Target, a probable oligoribonuclease from Rhabditomorpha (possibly a single domain): MSQLAAREQRLVWIDCEMTGLNHEKQTLVEIATIVTDRDLNIVAEGPDIVIHQSEAVLRNMESWSRETFTENGLLKRIRESNISMHEAEDMVLKFLEKETVKGKCPLAGNSVHMDRRFISKYMPHLDKHLHYRIVDVSTVKELASRWFPDEYARAPSKKGTHRALDDIRESIEELRYYRSAIFRQSSDADNV

Starting design, a 63-residue minibinder: DDELRARLRRLFERNRATLERLAREGNEGAQQAIFQYNKRFGSGSPRTRKLRRLIRRTVRAAQ

The predicted pose of the binder on its target:
Amino acid sequence: MSQLAAREQRLVWIDCEMTGLNHEKQTLVEIATIVTDRDLNIVAEGPDIVIHQSEAVLRNMESWSRETFTENGLLKRIRESNISMHEAEDMVLKFLEKETVKGKCPLAGNSVHMDRRFISKYMPHLDKHLHYRIVDVSTVKELASRWFPDEYARAPSKKGTHRALDDIRESIEELRYYRSAIFRQSSDADNV
Amino acid sequence: DDELRARLRRLFERNRATLERLAREGNEGAQQAIFQYNKRFGSGSPRTRKLRRLIRRTVRAAQ
């Protein structure tokens, strides 16, 4: 496989923190990115960016988000951040331009369709950089719960940390688990 | 922590129909509970305990 063809097979793993789940009323407050190759090996870890939001915006957040961000210290970091939404998008794009082929690499994560909605609204240049398809570990999980209930029940638990990059690593590890537990193994590709 | 995860799954599945109905009706707690369960199931113990509390709180408030 050529270097270009290999790079087109990479996955862009993103985890966002939001002020709530309705992308029409709520907004992004953190975005973290990791790039993996096709075999789920980490190629590069991107930035973990906390995005400033005004007090008016923060006053409108859903109670789960307010409780969570208070408990984990993110609320203080949001207030103290000097990084705007546009600047955060530029920083992520600079990272991805080095590591991915524009338009070719899908967005990956857990329930990542929700992240995609917010990215599409607030970071349209990032949205256009990503392939239109997603790789959603939560979809694999839904199928595992129906077709492989024992393997679903045995999926690895926890990391114990509250960092967005660690949440991404957890998603990658979850997909690695399902690959080994419920996908047929390639006899040629994985024998090394 | 496997026991804590199993308790979360049992609590969610017992209340799935109620949570799904509340979520369709616009209840933010139910929407969040479903989202967090789907996104974070298998996460660390603090998140599991917090999600269990959210589920119990949301269902109780609807009774």

The site combines an acidic cluster (target Asp15, Glu17, Asp115 and Asp167) with a nonpolar patch (target Leu21, Trp64 and Met114). The binder's second helix lies across both, its third runs past target Trp64, and its first reaches the target loop around Ala155. All structures and binding effects described here are computed, not measured. The incumbent is the best design so far, and each mutant is made from it and compared with it.

As a result of p.Phe35Met and p.Lys50Gln, predicted affinity decreases. In the incumbent, Phe35 on helix 2 rests against target Leu21, Ser111 and Met114, while Lys50 on helix 3 lies on target Trp64 and Thr68 and pairs with Glu67 and Glu71. The mutant has no reliable pose. Giving up a rigid ring or a complementary charge could each be costly, and the two cannot be separated here.

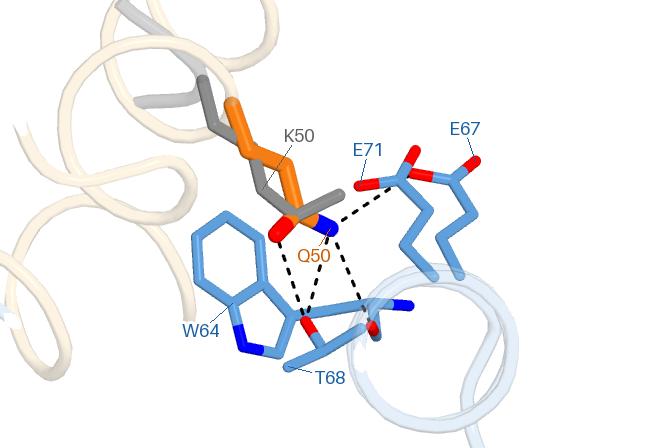
The p.Lys50Gln site with target Trp64, Glu67, Thr68 and Glu71, showing the old side chain in gray, the new one in orange and target residues in blue. These views use one predicted model apiece and draw its polar contacts as dashes; the text follows the consensus of the predictions, so the two can differ.

In the p.Arg5Asn and p.Arg47Leu variant, modelled recognition of the target is about equal to the incumbent's. On helix 1, Arg5 hydrogen-bonds to the backbone of target Ala153 and Ala155, whereas asparagine only grazes Ser157. On helix 3, position 47 trades a salt bridge with target Asp167 for packing on Trp64. Binder Lys39 also leaves target Ser111, and binder Arg40 leaves target Asp15. Neither replaced arginine appears essential, although the new packing may offset a loss.

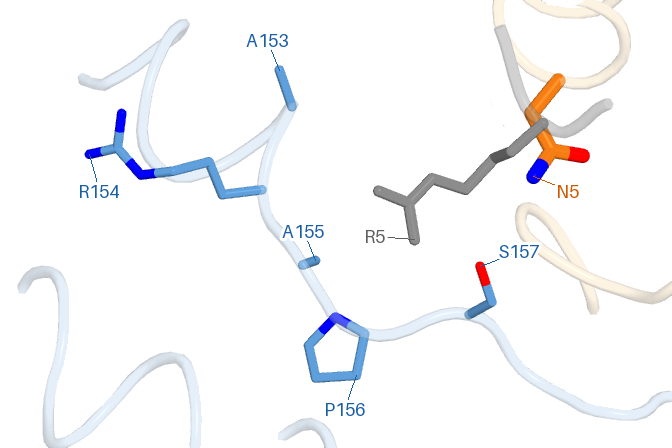
The p.Arg5Asn site with target Ala153 through Ser157.

Should p.Asp2Asn and p.Arg57Leu be made, recognition is expected to continue much as before. Asn2 turns a faint contact with target Ser157 into a hydrogen bond. Leu57, on helix 3, finds no lasting partner in place of the arginine's salt bridge with target Glu67, and binder Lys50 loses that glutamate too. Pairing with Glu67 thus seems to be worth little.

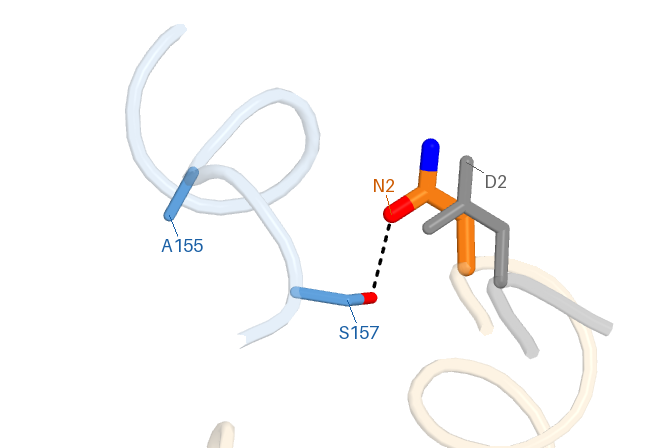
The p.Asp2Asn site with target Ala155 and Ser157.

As a result of p.Gln32Tyr, predicted affinity falls sharply. Gln32, on helix 2, fits against target Leu21 and Trp64 while hydrogen-bonding to Glu62. With tyrosine, no dependable pose emerges. The space probably suits a slim side chain with a polar tip and cannot take a broad ring.

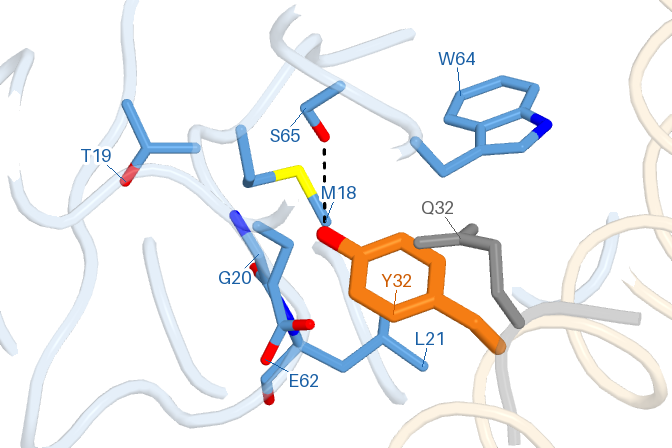
The p.Gln32Tyr site with nearby target residues including Leu21, Glu62 and Trp64.

In the p.Glu28His variant, predicted recognition roughly matches the incumbent's. Glu28, on helix 2, sits against the like charge of target Glu62. Histidine removes that repulsion but makes no stable contact, while binder Arg9 picks up contacts with target Tyr152 and Ala153. The repulsion is presumably mild, perhaps screened by water.

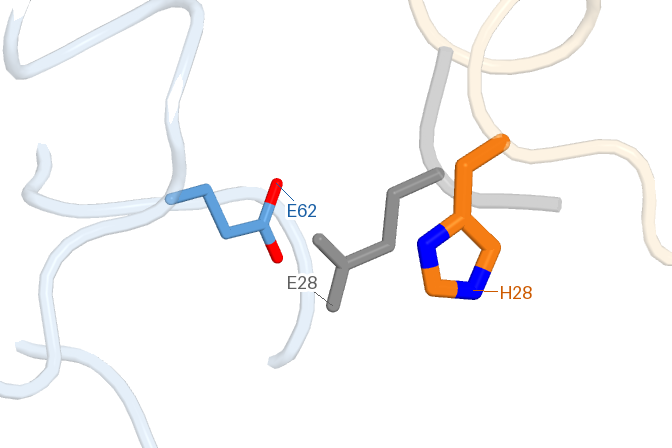
The p.Glu28His site with target Glu62.

Should p.Ser45Asp be made, modelled recognition deteriorates. Ser45, at the start of helix 3, has no regular target partner, and aspartate merely brushes target Lys159 and Gly160. Binder Lys50 gains packing on target Glu67, but the backbone hydrogen bond from binder Gly42 to target Lys158 disappears, as do the contacts of binder Lys39 with target Ser111 and binder Arg40 with target Asp15. The new charge may disturb the neighboring binder loop.

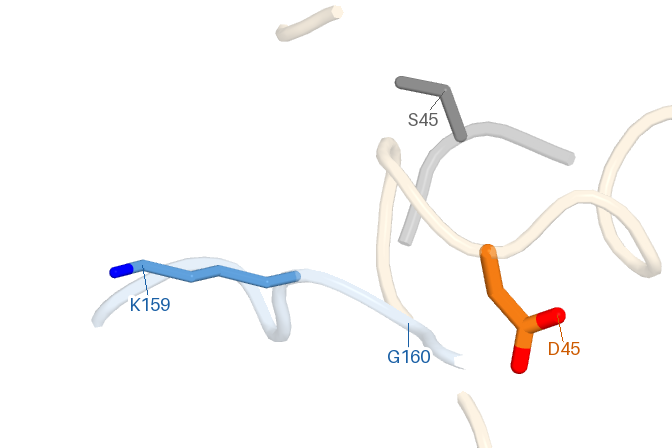
The p.Ser45Asp site with target Lys159 and Gly160.

As a result of p.Asp1Tyr, computed affinity decreases. The binder's N-terminal residue swaps a glancing contact with target Ser157 for one with Lys159, so the ring finds no surface to cover. Binder Lys39 again slips off target Ser111. These small shifts do not really explain the decline.

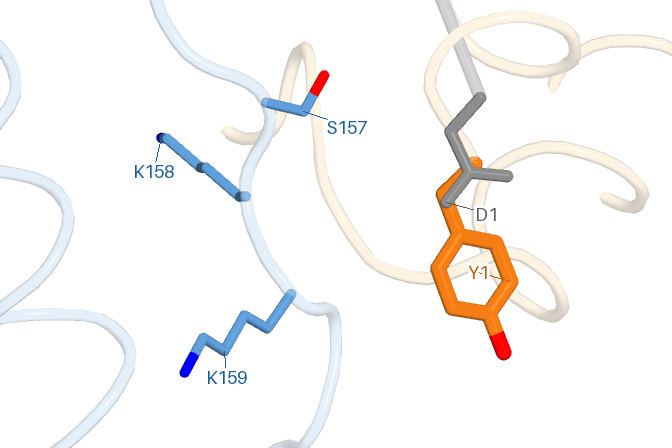
The p.Asp1Tyr site with target Ser157, Lys158 and Lys159.

In the p.Arg9Trp and p.Gly42Ser variant, predicted recognition is poorer than in the incumbent. Arg9, on helix 1, only skims target Tyr152 and Ala153, while Gly42, in the loop after helix 2, bonds backbone to backbone with target Lys158. The mutant's pose is uncertain. Glycine can adopt turn geometries that strain other residues, which makes serine a plausible cause, but this pair does not isolate it.

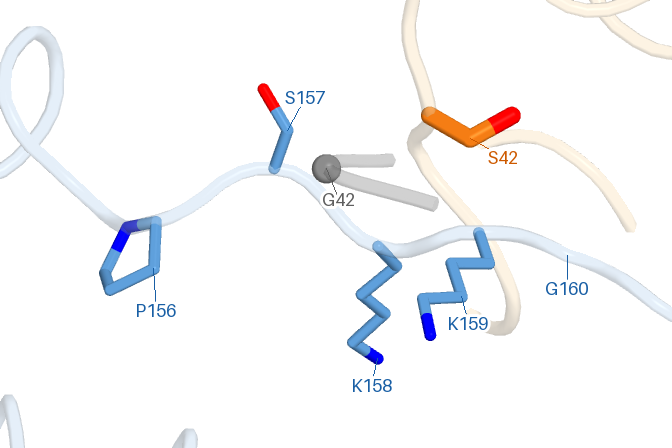
The p.Gly42Ser site with target Pro156 through Gly160.

Should p.Arg5Ser be made, recognition is predicted to stay about level. Like asparagine before it, serine gives up the hydrogen bonds to the backbone of target Ala153 and Ala155 and just reaches Ser157. Made alone, this mutation shows more directly that those bonds add little, possibly because water satisfies that backbone equally well.

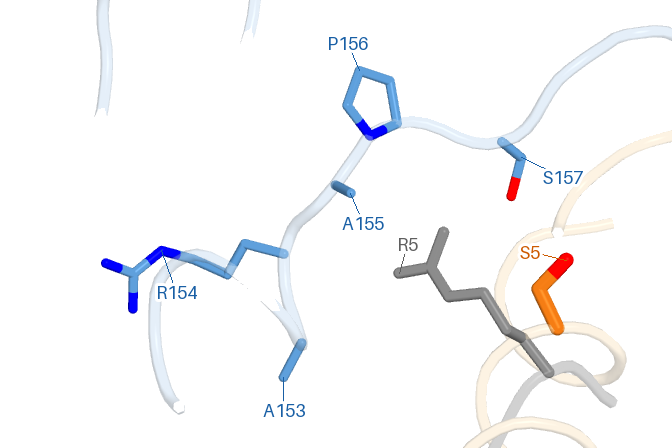
The p.Arg5Ser site with target Ala153 through Ser157.

As a result of p.Lys39Arg, predicted affinity holds. Lys39 extends from helix 2 to form salt bridges with target Asp15 and Asp115, lying along Asn110 and Ser111. Arginine keeps the bridges, leaves Ser111 and adds hydrogen bonds to the backbone of target Cys16 and Asn110. Either long cation appears to serve the acidic cluster, and the incumbent keeps its lysine.

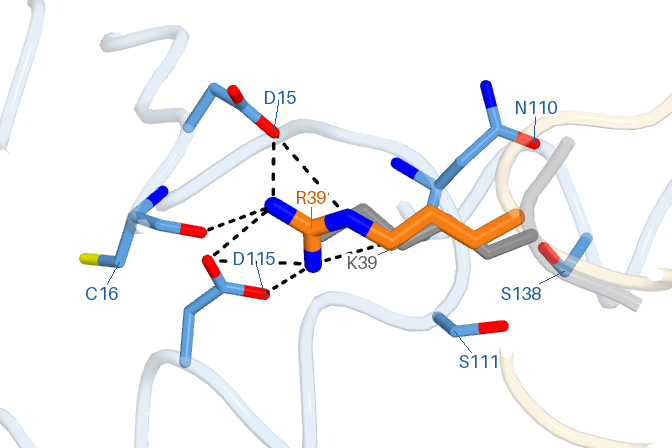
The p.Lys39Arg site with nearby target residues including Asp15, Cys16, Asn110 and Asp115.

In the p.Asn38Trp variant, predicted recognition is improved over the incumbent. Asn38, late in helix 2, engages target Ser138 and Lys141 through its backbone. Tryptophan preserves those hydrogen bonds and lays its ring against target Lys141, Glu142, Ser145 and Tyr152, although binder Lys39 loses its packing on target Ser111. The gain probably comes from covering an unused surface, where even charged residues offer nonpolar stems. This mutant becomes the incumbent.

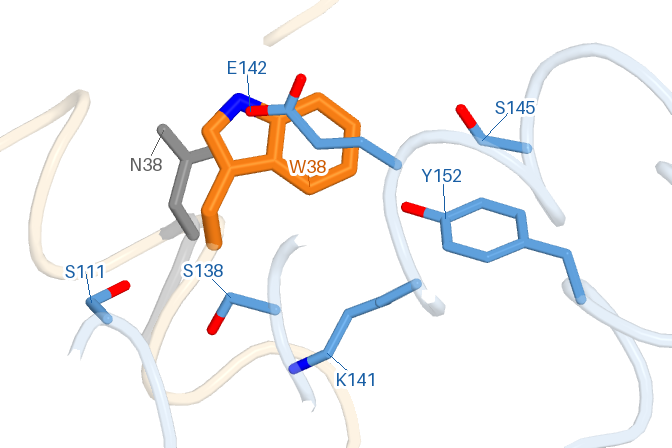
The p.Asn38Trp site with nearby target residues including Lys141, Glu142, Ser145 and Tyr152.

Should p.Leu51Lys be made, modelled recognition deteriorates severely. Leu51, on helix 3, has only marginal contact with target Trp64, yet the mutant cannot be placed with confidence. So slight a contact does not account for the loss. The leucine may instead help pack the binder's own helices, a role that a charged residue would fill poorly.

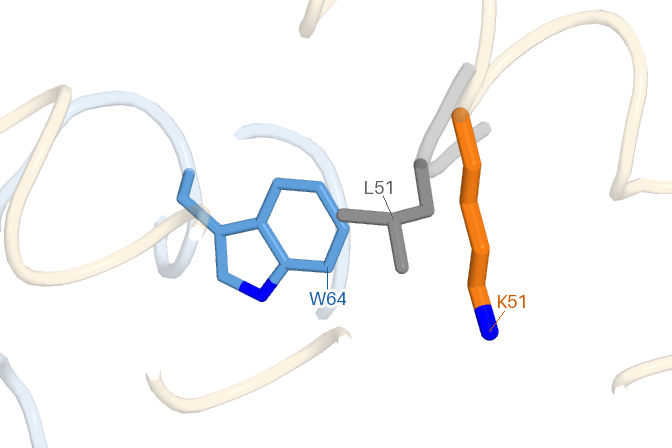
The p.Leu51Lys site with target Trp64, with the mutant overlaid on the earlier design's pose.

As a result of p.Asp2Tyr and p.Arg9Trp, predicted affinity increases. Where Asp2 hardly meets target Ser157, Tyr2 rests on target Arg154. Trp9 extends the arginine's packing on target Tyr152 to Pro149 and Ala153, and binder Phe41 gains contact with target Lys141. Helix 1 now seems to grip through aromatic faces, though neither mutation can take the credit alone. The result also points toward Ser42 as the earlier liability, with the caveat that the backgrounds differ. Both mutations are carried forward.

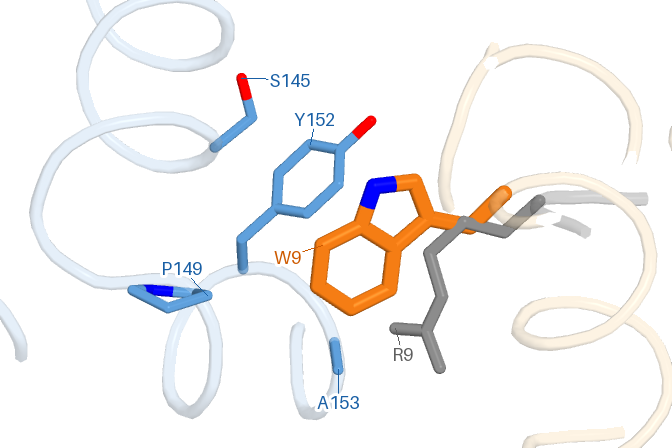
The p.Arg9Trp site with target Ser145, Pro149, Tyr152 and Ala153.

In the p.Phe41Tyr variant, computed recognition is about the same as in the incumbent. Either ring at this loop position packs against target Lys141 and Tyr152, with a backbone hydrogen bond to Lys141. The added hydroxyl finds no target partner, and new bonds from binder Tyr2 to the backbone of target Ala155 and Ser157 bring no clear benefit. Phe41 stays.

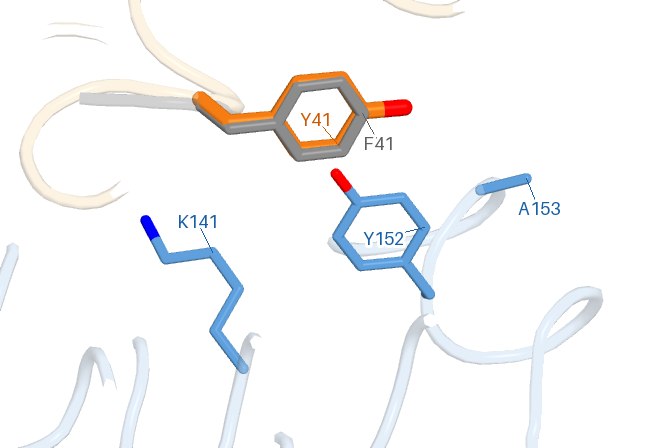
The p.Phe41Tyr site with target Lys141, Tyr152 and Ala153.

Should p.Tyr2Ser and p.Leu51Phe be made, predicted recognition deteriorates steeply. Ser2 gives up the packing on target Arg154 for a faint touch on Ala153, and Phe51 loses even the leucine's light contact with target Trp64. Binder Trp9 withdraws from target Pro149 and Ala153, and binder Trp38 from target Ser145. New contacts from binder Lys39 and Ser43 to target Lys158, and from binder Lys50 to target Thr68, do not compensate. The lost tyrosine, a poorer fit within the binder at position 51, or both may loosen the aromatic contacts.

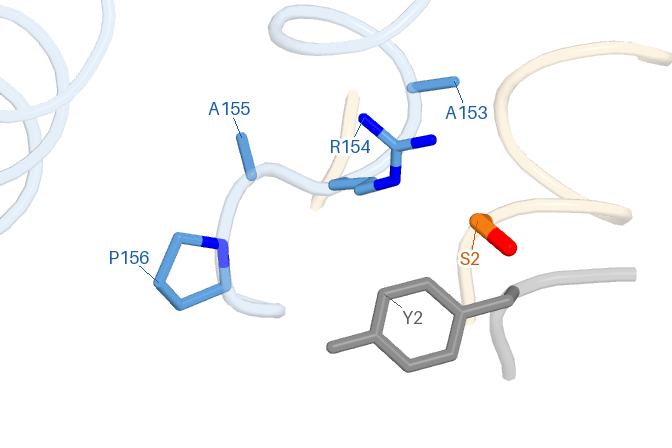
The p.Tyr2Ser site with target Ala153 through Pro156.

As a result of p.Phe35Tyr, predicted affinity increases. Tyrosine covers the same target residues as phenylalanine: Leu21, Ser111 and Met114. Binder Lys50 gains a hydrogen bond to target Thr68 and drops its bridge to Glu67, while binder Arg47 releases the backbone of target Thr161. The hydroxyl has no evident partner, so the contacts leave the gain unexplained. Taken with the methionine mutant, the result is consistent with a preference for a ring here. The mutation joins the incumbent.

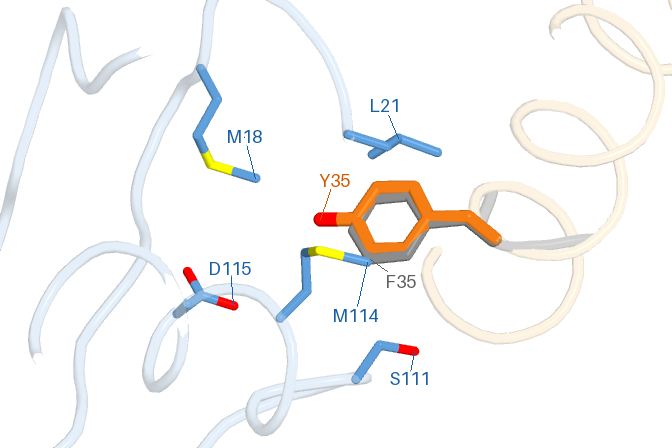
The p.Phe35Tyr site with target Met18, Leu21, Ser111, Met114 and Asp115.

In the p.Lys39Val variant, predicted recognition is far poorer than in the incumbent. At this stage Lys39 pairs with target Asp15, lies along Asn110 and bonds through its backbone to Lys141. The valine mutant yields no trustworthy pose. Short, uncharged and ill suited to helices, valine cannot reach or balance the acidic cluster. Since arginine is tolerated, length and positive charge are the likely requirements.

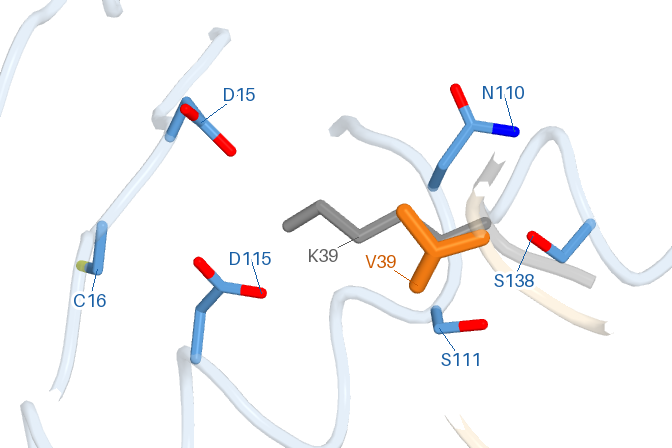
The p.Lys39Val site with nearby target residues including Asp15, Asn110 and Asp115.

The best design overall carries p.Asp2Tyr, p.Arg9Trp, p.Phe35Tyr and p.Asn38Trp. It is predicted to bind far better than the starting design, with a confidently modelled interface.

Final design: DYELRARLWRLFERNRATLERLAREGNEGAQQAIYQYWKRFGSGSPRTRKLRRLIRRTVRAAQ

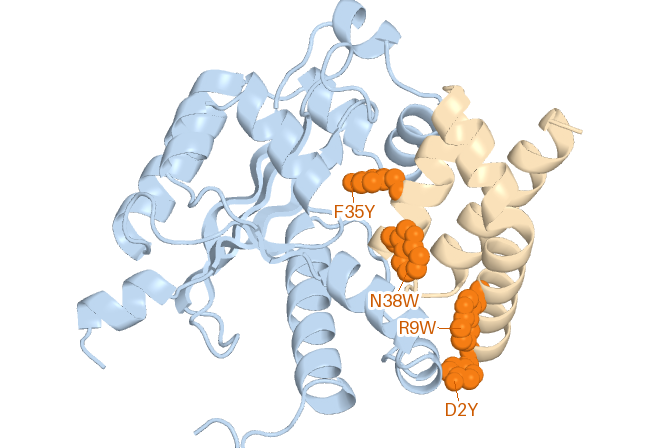
The whole final complex, with the target in pale blue, the binder in pale orange and side chains that differ from the start as orange spheres.

The predictions favor a binder that feeds positive charge into the acidic cluster and surrounds it with fitted packing. Helix 2 carries the center of the interface, with slim, polar Gln32 between target Leu21, Glu62 and Trp64, tyrosine at 35 over target Leu21 and Met114, tryptophan at 38 against target Lys141 and Tyr152, and lysine or arginine at 39 reaching target Asp15. Binder Arg40 pairs with target Glu17 and Asp167, though it is never mutated. Aromatics at binder positions 2 and 9 are favored as a pair along the target stretch from Pro149 to Arg154, and either phenylalanine or tyrosine suits 41.

The models disfavor tyrosine at binder position 1 or 32, aspartate at 45, and a short, neutral residue at 39. Binder Leu51 is best kept despite its slight target contact, as are Gly42 and Lys50, on the weaker evidence of paired mutations. Binder positions 5, 28, 47 and 57 look tolerant, and adding or removing peripheral polar contacts seldom moves the prediction as much as covering open target surface does.